Researcher: The target is rhodanese from Rhodococcus: MSSELISPSEAVAGEATLVDVRSAPSRIEFGTLAGAIVVDKGDVAIEFGADNRDRSERIVVFCGSVEGSGPVVEKLKELGYTNVSHVDGGFPALRDDGLPIQGV

The starting nanobody, numbered sequentially along its chain, is: EVQLVESGGGLVKPGGSLRLSCAASGFTIGTRIMAWFRQAPGKEREFVSKIYPNGNTEYADSVKGRFTISRDNAKNSLYLQMNSLRAEDTAVYYCARQLSLIPPNDHIWGQGTLVTVSS

Folding the sequences together gives this model.
């Protein structure tokens, strides 16, 4: 289902857990999206794997332009999440859309 | 079901302190922008403070230096420490979960807790 890749406006049109999986240097240099949690790519199973976490939760993942958030979307699907997408153009597109950016 | 339940309001003399609590259920408080608003009689509901998932905070100018927002993720609870209270702080205080990043920022609201600052 190609619904996995969505625009910045679609990402924030409704409620979601917004997940920043960029490296720490990238977040320090460019800031973070206000309202996002930060999850290192290696910690996805720890952060989302608890049995009692709602697998219908809407999760929107984003990374930088070079690193696809695709592997994280696939990992979340393997964990049983049914409403997972990632952002076309990543963090730069979210920033260029005028969404609120904060320093780390 | 998402619920926000405020407590800790009451009558306090000017210069006093109160701590408001908000117990959240139905979601993980640390994944959302959480806020306090207040509504004085005859006035519109106004922003007081918010806390972001990353821990950053914002305050209305009228409360800076006197109020402190915080949360306890283990207890899934939001707090507002109010010091140096003034008569103009009298209002119903609402716990809120912000629903969007782009204005208008709709919220899910608690029922409110009354704070009265009077001699």
């Amino acid at each position: 289902m190609s619904s996995e890749l969505i625009s910045p406006s679609e990402a924030v049109a409704g409620e979601a857990t917004l997940v920043d999986v960029r490296s720490a240097p990238s977040r320090i240099e460019f800031g973070t999206l206000a309202g996002a949690i930060v999850v290192d790519k290696g910690d996805v199973a720890i952060e989302f794997g608890a049995d009692n976490r709602d697998r219908s939760e809407r999760i929107v993942v984003f990374c930088g332009s070079v690193e696809g958030s695709g592997p994280v979307v696939e990992k979340l699907k393997e964990l049983g999440y049914t409403n997972v997408s990632h952002v076309d153009g990543g963090f730069p597109a979210l920033r260029d859309d005028g969404l609120p950016i904060q320093g780390v | 079901e998402v619920q926000l339940v405020e407590s800790g309001g009451g009558l306090v003399k000017p210069g006093g302190s109160l701590r408001l609590s908000c117990a959240a259920s139905g979601f993980t408080i640390g994944t959302r922008i959480m806020a306090w608003f207040r509504q004085a009689p005859g006035k519109e509901r106004e922003f007081v403070s918010k806390i972001y998932p990353n821990g950053n905070t914002e305050y209305a100018d009228s409360v800076k230096g006197r109020f402190t927002i915080s949360r306890d993720n283990a207890k899934n609870s939001l707090y507002l420490q109010m010091n140096s209270l003034r008569a103009e702080d009298t209002a119903v205080y609402y716990c809120a979960r912000q629903l969007s990043l782009i204005p208008p920022n709709d919220h899910i609201w608690g029922q409110g807790t009354l704070v009265t600052v009077s001699s």

Modeller: Every structure and binding outcome here is computed, not measured.

Researcher: The binder's Leu101, in CDR3, rests against the target's Leu33 and Pro100. Could changing leucine 101 to tyrosine weaken the interaction?

Modeller: Yes, it is predicted to weaken it, so the starting design stays. No reliable pose emerges; perhaps the larger, more polar ring fits this nonpolar patch poorly.

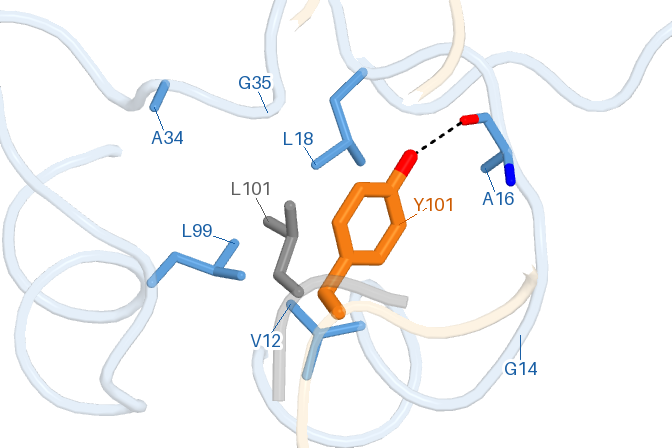
Leucine 101 to tyrosine, old side chain gray and new orange, with target residues including Val12, Ala34 and Leu99 in blue. The close-ups each come from a single predicted structure, whose polar contacts are dashed; the text goes by what most predictions agree on, which may be fewer bonds.

Researcher: Arg97 in CDR3 forms a salt bridge with the target's Glu15. Does arginine 97 to histidine make a weaker binder?

Modeller: Yes, a weaker one in the prediction. Histidine hydrogen-bonds to Glu15, and the binder's Arg32 gains a salt bridge to it, but these apparently cannot replace arginine's charge and reach at 97.

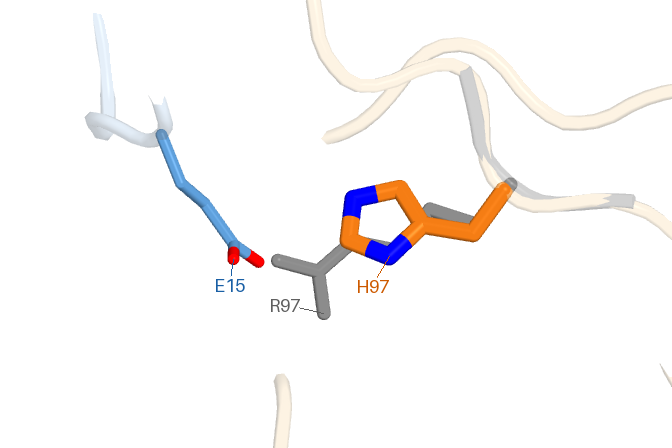
Arginine 97 to histidine, beside the target's Glu15.

Researcher: Tyr52 in CDR2 lies against the target's Ala34 and Gln102. Is complex formation favoured or disfavoured by tyrosine 52 to proline with arginine 97 to aspartate?

Modeller: Strongly disfavoured, by prediction, and the pose is uncertain. Proline may distort the loop and aspartate may repel the target's Glu15, but their effects cannot be separated.

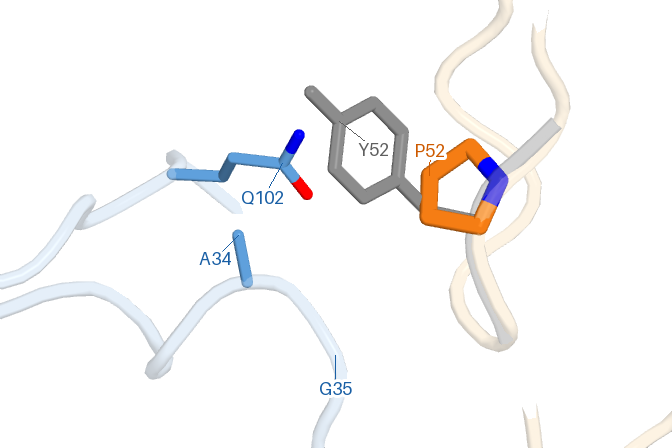
Tyrosine 52 to proline, overlaid on the earlier pose near the target's Ala34, Gly35 and Gln102.

Researcher: Asn54 in CDR2 hydrogen-bonds to the target's Gln102. Could asparagine 54 to phenylalanine, with arginine 97 to asparagine, weaken binding?

Modeller: Yes, predicted binding falls sharply, with no dependable pose. Losing the Arg97 salt bridge plausibly contributes, though the bulky phenylalanine may too.

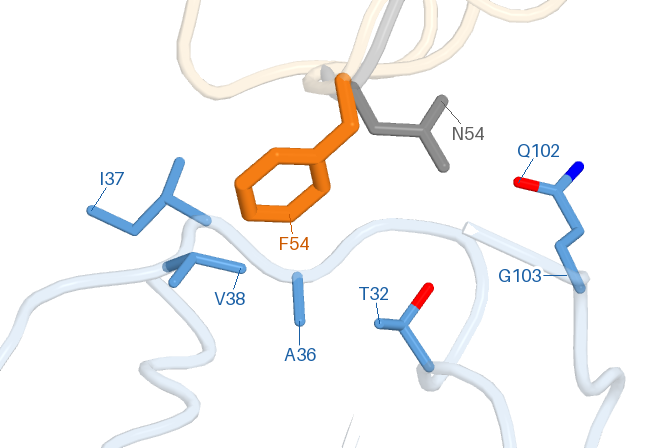
Asparagine 54 to phenylalanine, overlaid on the earlier pose near the target's Thr32, Val38 and Gln102.

Researcher: Ile102 in CDR3 touches the target's Leu99. Might isoleucine 102 to glutamate make a weaker binder?

Modeller: Yes, it is expected to be much weaker. The binder cannot be placed confidently; a charge probably suits that leucine surface poorly.

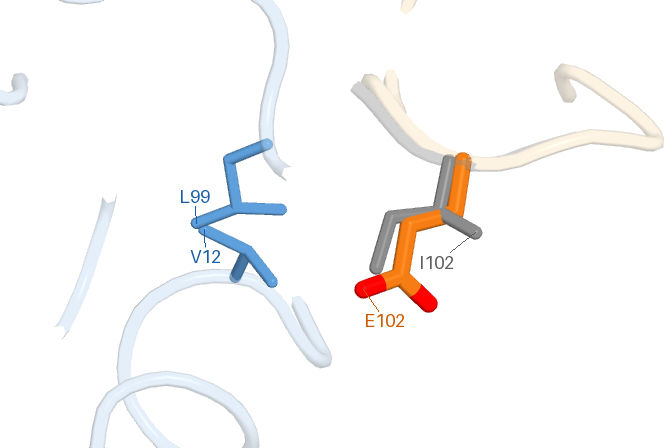
Isoleucine 102 to glutamate, overlaid on the earlier pose near the target's Val12 and Leu99.

Researcher: Thr31 in CDR1 contacts the target's Ile37. Is the complex favoured or disfavoured by threonine 31 to valine, tyrosine 52 to valine and arginine 97 to tyrosine together?

Modeller: Heavily disfavoured in the calculation, with no trustworthy pose. The design removes both the ring at 52 and the charge at 97, so no single replacement takes the blame.

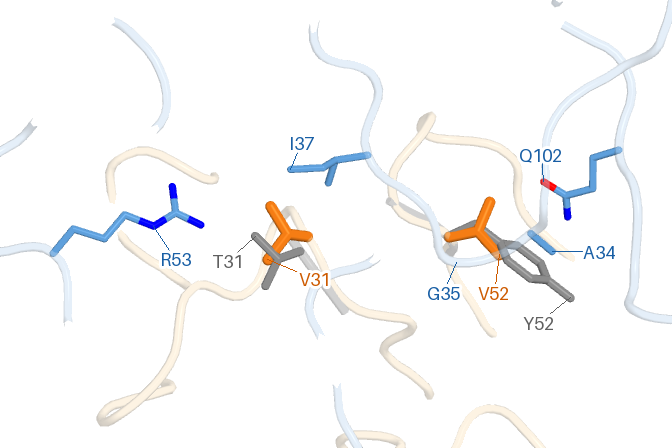
Threonine 31 to valine and tyrosine 52 to valine, overlaid on the earlier pose near the target's Ala34, Ile37 and Gln102.

Researcher: Arg32 in CDR1 hydrogen-bonds to the target's Thr17 and the backbone of its Ala16. Could arginine 32 to asparagine weaken the interaction?

Modeller: Yes, a large loss is predicted, and the pose is unresolved. Asparagine is probably too short to make the same bonds.

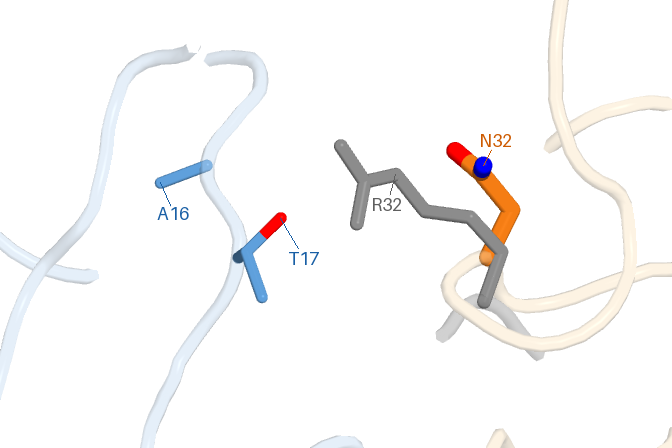
Arginine 32 to asparagine, beside the target's Ala16 and Thr17.

Researcher: The binder's own Leu99, in CDR3, leans on the target's Glu15. Does leucine 99 to lysine make the starting design a weaker binder?

Modeller: Not weaker; it is predicted to be stronger, and becomes the best design so far. Lysine still lies against Glu15, while the binder's Ile102 loses its packing with the target's Leu99. No new salt bridge appears, but a positive charge near glutamate plausibly helps.

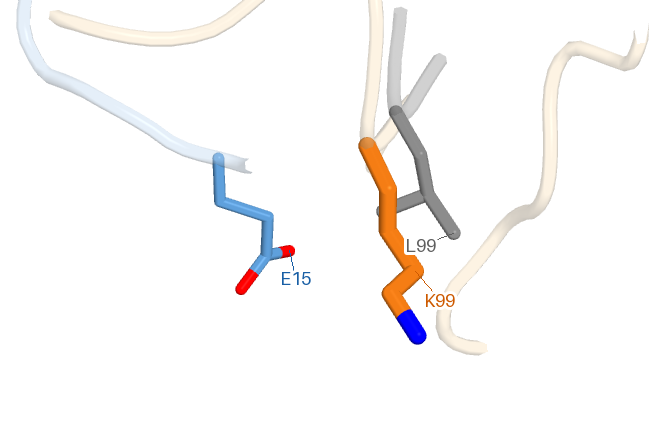
Leucine 99 to lysine, beside the target's Glu15.

Researcher: In that design, the binder's Thr28 grazes the target's Arg53, Thr31 meets the target's Thr17 and Ile37, and Ile102 just brushes the target's Leu99. Do threonine 28 to valine, threonine 31 to aspartate and isoleucine 102 to leucine favour or disfavour the complex?

Modeller: They favour it in the prediction, and all three carry forward. Val28 packs against Arg53, and Leu102 against the target's Leu99. Asp31 keeps threonine's contacts and forms a salt bridge with Arg53, which may offset sitting near the target's negative Glu47 and Glu57. This design cannot apportion the credit.

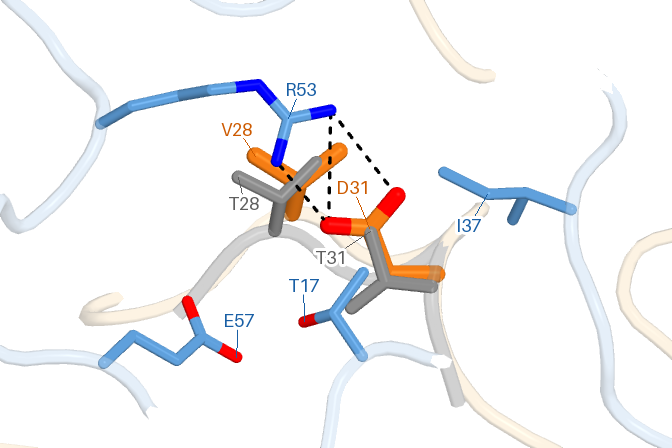
Threonine 31 to aspartate and threonine 28 to valine, with the target's Thr17, Ile37, Arg53 and Glu57.

Researcher: The binder's Gly30 skims the target's Ile37, and Asn54 still bonds to the target's Gln102. Could glycine 30 to serine with asparagine 54 to isoleucine weaken the interaction?

Modeller: Unlikely; they are predicted to strengthen it, giving the best design so far. Ser30 makes little contact, Ile54 settles against the target's Thr32, and the binder's Asn56 gains a hydrogen bond to the target's Gly103 backbone. The contacts point to CDR2, though serine may contribute.

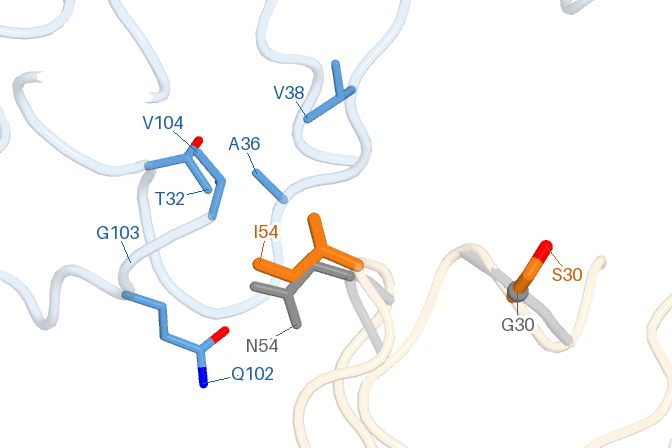
Asparagine 54 to isoleucine and glycine 30 to serine, with the target's Thr32, Gln102 and Gly103.

Researcher: The binder's Val28 and Asp31 now engage the target's Arg53, and Ile54 its Thr32. Is the complex favoured or disfavoured by valine 28 to threonine, aspartate 31 to threonine and isoleucine 54 to asparagine?

Modeller: Strongly disfavoured, as modelled. Asn54 and Asn56 regain hydrogen bonds to the target's Gln102, and Thr31 touches the target's Thr17 and Ile37. But the Arg53 and Thr32 contacts vanish, and the binder's Leu101 leaves the target's Ala34. Together these losses probably outweigh the gains.

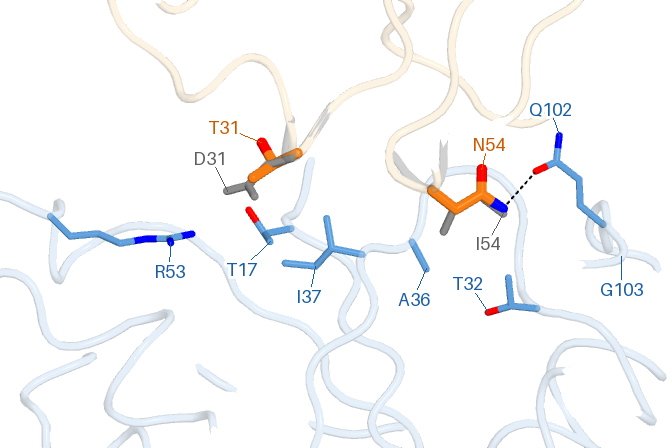
Aspartate 31 to threonine and isoleucine 54 to asparagine, with the target's Thr32, Arg53 and Gln102.

Researcher: The binder's Asn56 touches the target's Gln102 and bonds to its Gly103 backbone. Would isoleucine 54 to asparagine with asparagine 56 to glycine make a weaker binder?

Modeller: Yes, far weaker by prediction. Asn54 trades the target's Thr32 for a bond to Gln102, and Gly56 holds no lasting contact. Either change could loosen CDR2.

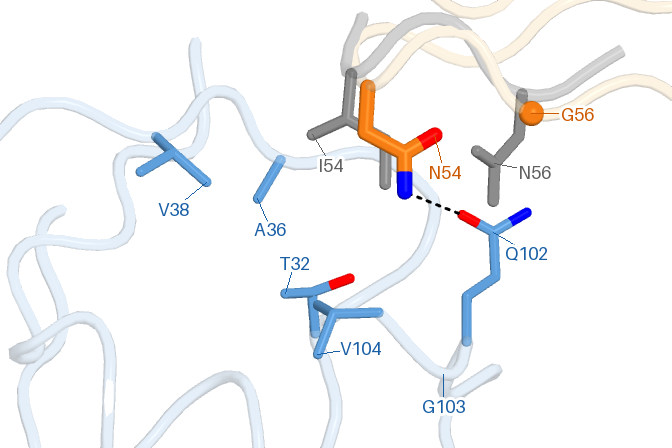
Isoleucine 54 to asparagine and asparagine 56 to glycine, with the target's Thr32, Gln102 and Gly103.

Researcher: Ile33 in CDR1 sits on the target's Gly35. Could isoleucine 33 to tyrosine weaken the interaction?

Modeller: Yes, the computed loss is large, and no convincing pose remains. Packing against glycine means lying close to the backbone, probably leaving no room for a ring.

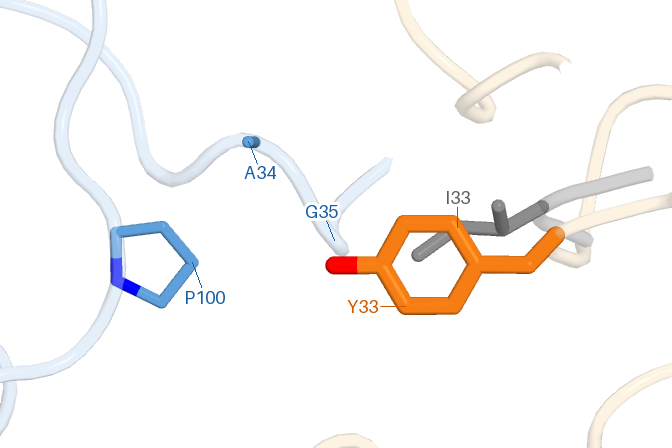
Isoleucine 33 to tyrosine, near the target's Ala34, Gly35 and Pro100.

Researcher: The binder's Asp31 pairs with the target's Arg53 but lies near its Glu47 and Glu57. Does aspartate 31 to serine make a weaker binder?

Modeller: Yes, predicted binding is weaker. Serine hydrogen-bonds to Arg53 instead. This lone replacement suggests that the salt bridge is worth more than relief from the nearby negative charges.

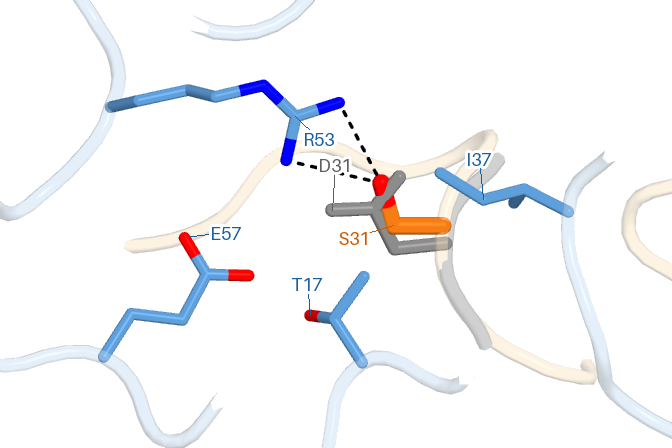
Aspartate 31 to serine, with the target's Thr17, Ile37, Arg53 and Glu57.

Researcher: The binder's Ile54 rests on the target's Thr32, and Lys99 on the target's Glu15. Is the complex favoured or disfavoured by isoleucine 54 to asparagine with lysine 99 to leucine?

Modeller: Greatly disfavoured, the prediction says. The binder's Leu99 still touches Glu15, and its Asn54 and Asn56 bond to the target's Gln102, but Asn56 loses its bond to the target's Gly103 and Leu101 leaves the target's Ala34. Lost packing and lost charge may both matter.

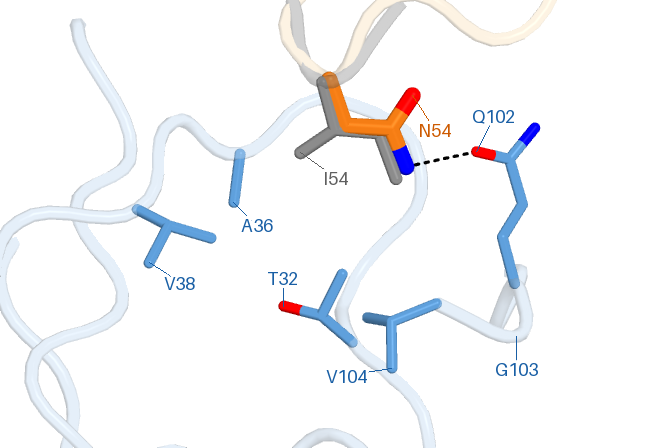
Isoleucine 54 to asparagine, with the target's Thr32, Gln102 and Gly103.

Researcher: With the binder's Asp31 on the target's Arg53 and Ile54 on the target's Thr32, could aspartate 31 to isoleucine plus isoleucine 54 to methionine weaken the interaction?

Modeller: Yes, they are predicted to weaken it greatly. The binder's Ile31 meets the target's Ile37 and Arg53, Met54 the target's Val38, and Leu102 the target's Val12. That packing apparently cannot repay losing the salt bridge, Val28's contact with Arg53 and Asn56's bond to the target backbone.

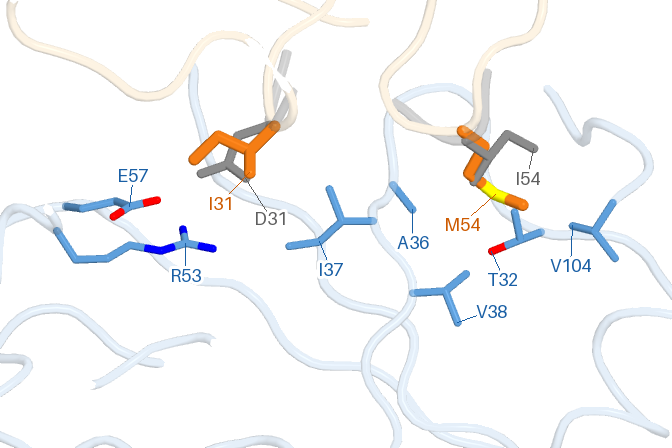
Aspartate 31 to isoleucine and isoleucine 54 to methionine, with the target's Ile37, Val38 and Arg53.

Researcher: Which design is best overall?

Modeller: The one carrying Val28, Ser30, Asp31, Ile54, Lys99 and Leu102, with a confidently modelled interface and far better predicted binding than the start: EVQLVESGGGLVKPGGSLRLSCAASGFVISDRIMAWFRQAPGKEREFVSKIYPIGNTEYADSVKGRFTISRDNAKNSLYLQMNSLRAEDTAVYYCARQKSLLPPNDHIWGQGTLVTVSS

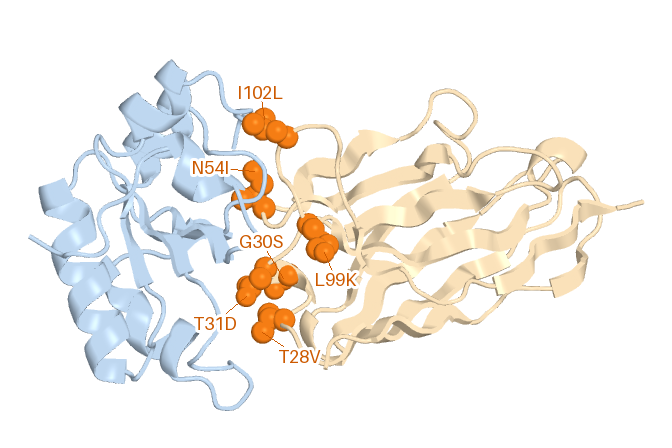
The final complex, target pale blue and binder pale orange, with side chains that differ from the start as orange spheres.

Researcher: What does this target want from a binder?

Modeller: The predictions favour complementary charges: Arg32, Arg97 and Lys99 around the target's Glu15, and Asp31 facing its Arg53. They also favour close packing: Ile33, Tyr52 and Pro53 along the target's Ala34 to Ile37, Leu101 against its Leu33 and Pro100, and Leu102 against its Leu99. The binder's Val28, Ile54 and backbone-bonding Asn56 look useful, though they change only alongside other positions. The predictions argue against tyrosine at binder positions 33 or 101, a negative charge at 102, neutralising Asp31, and giving up either arginine.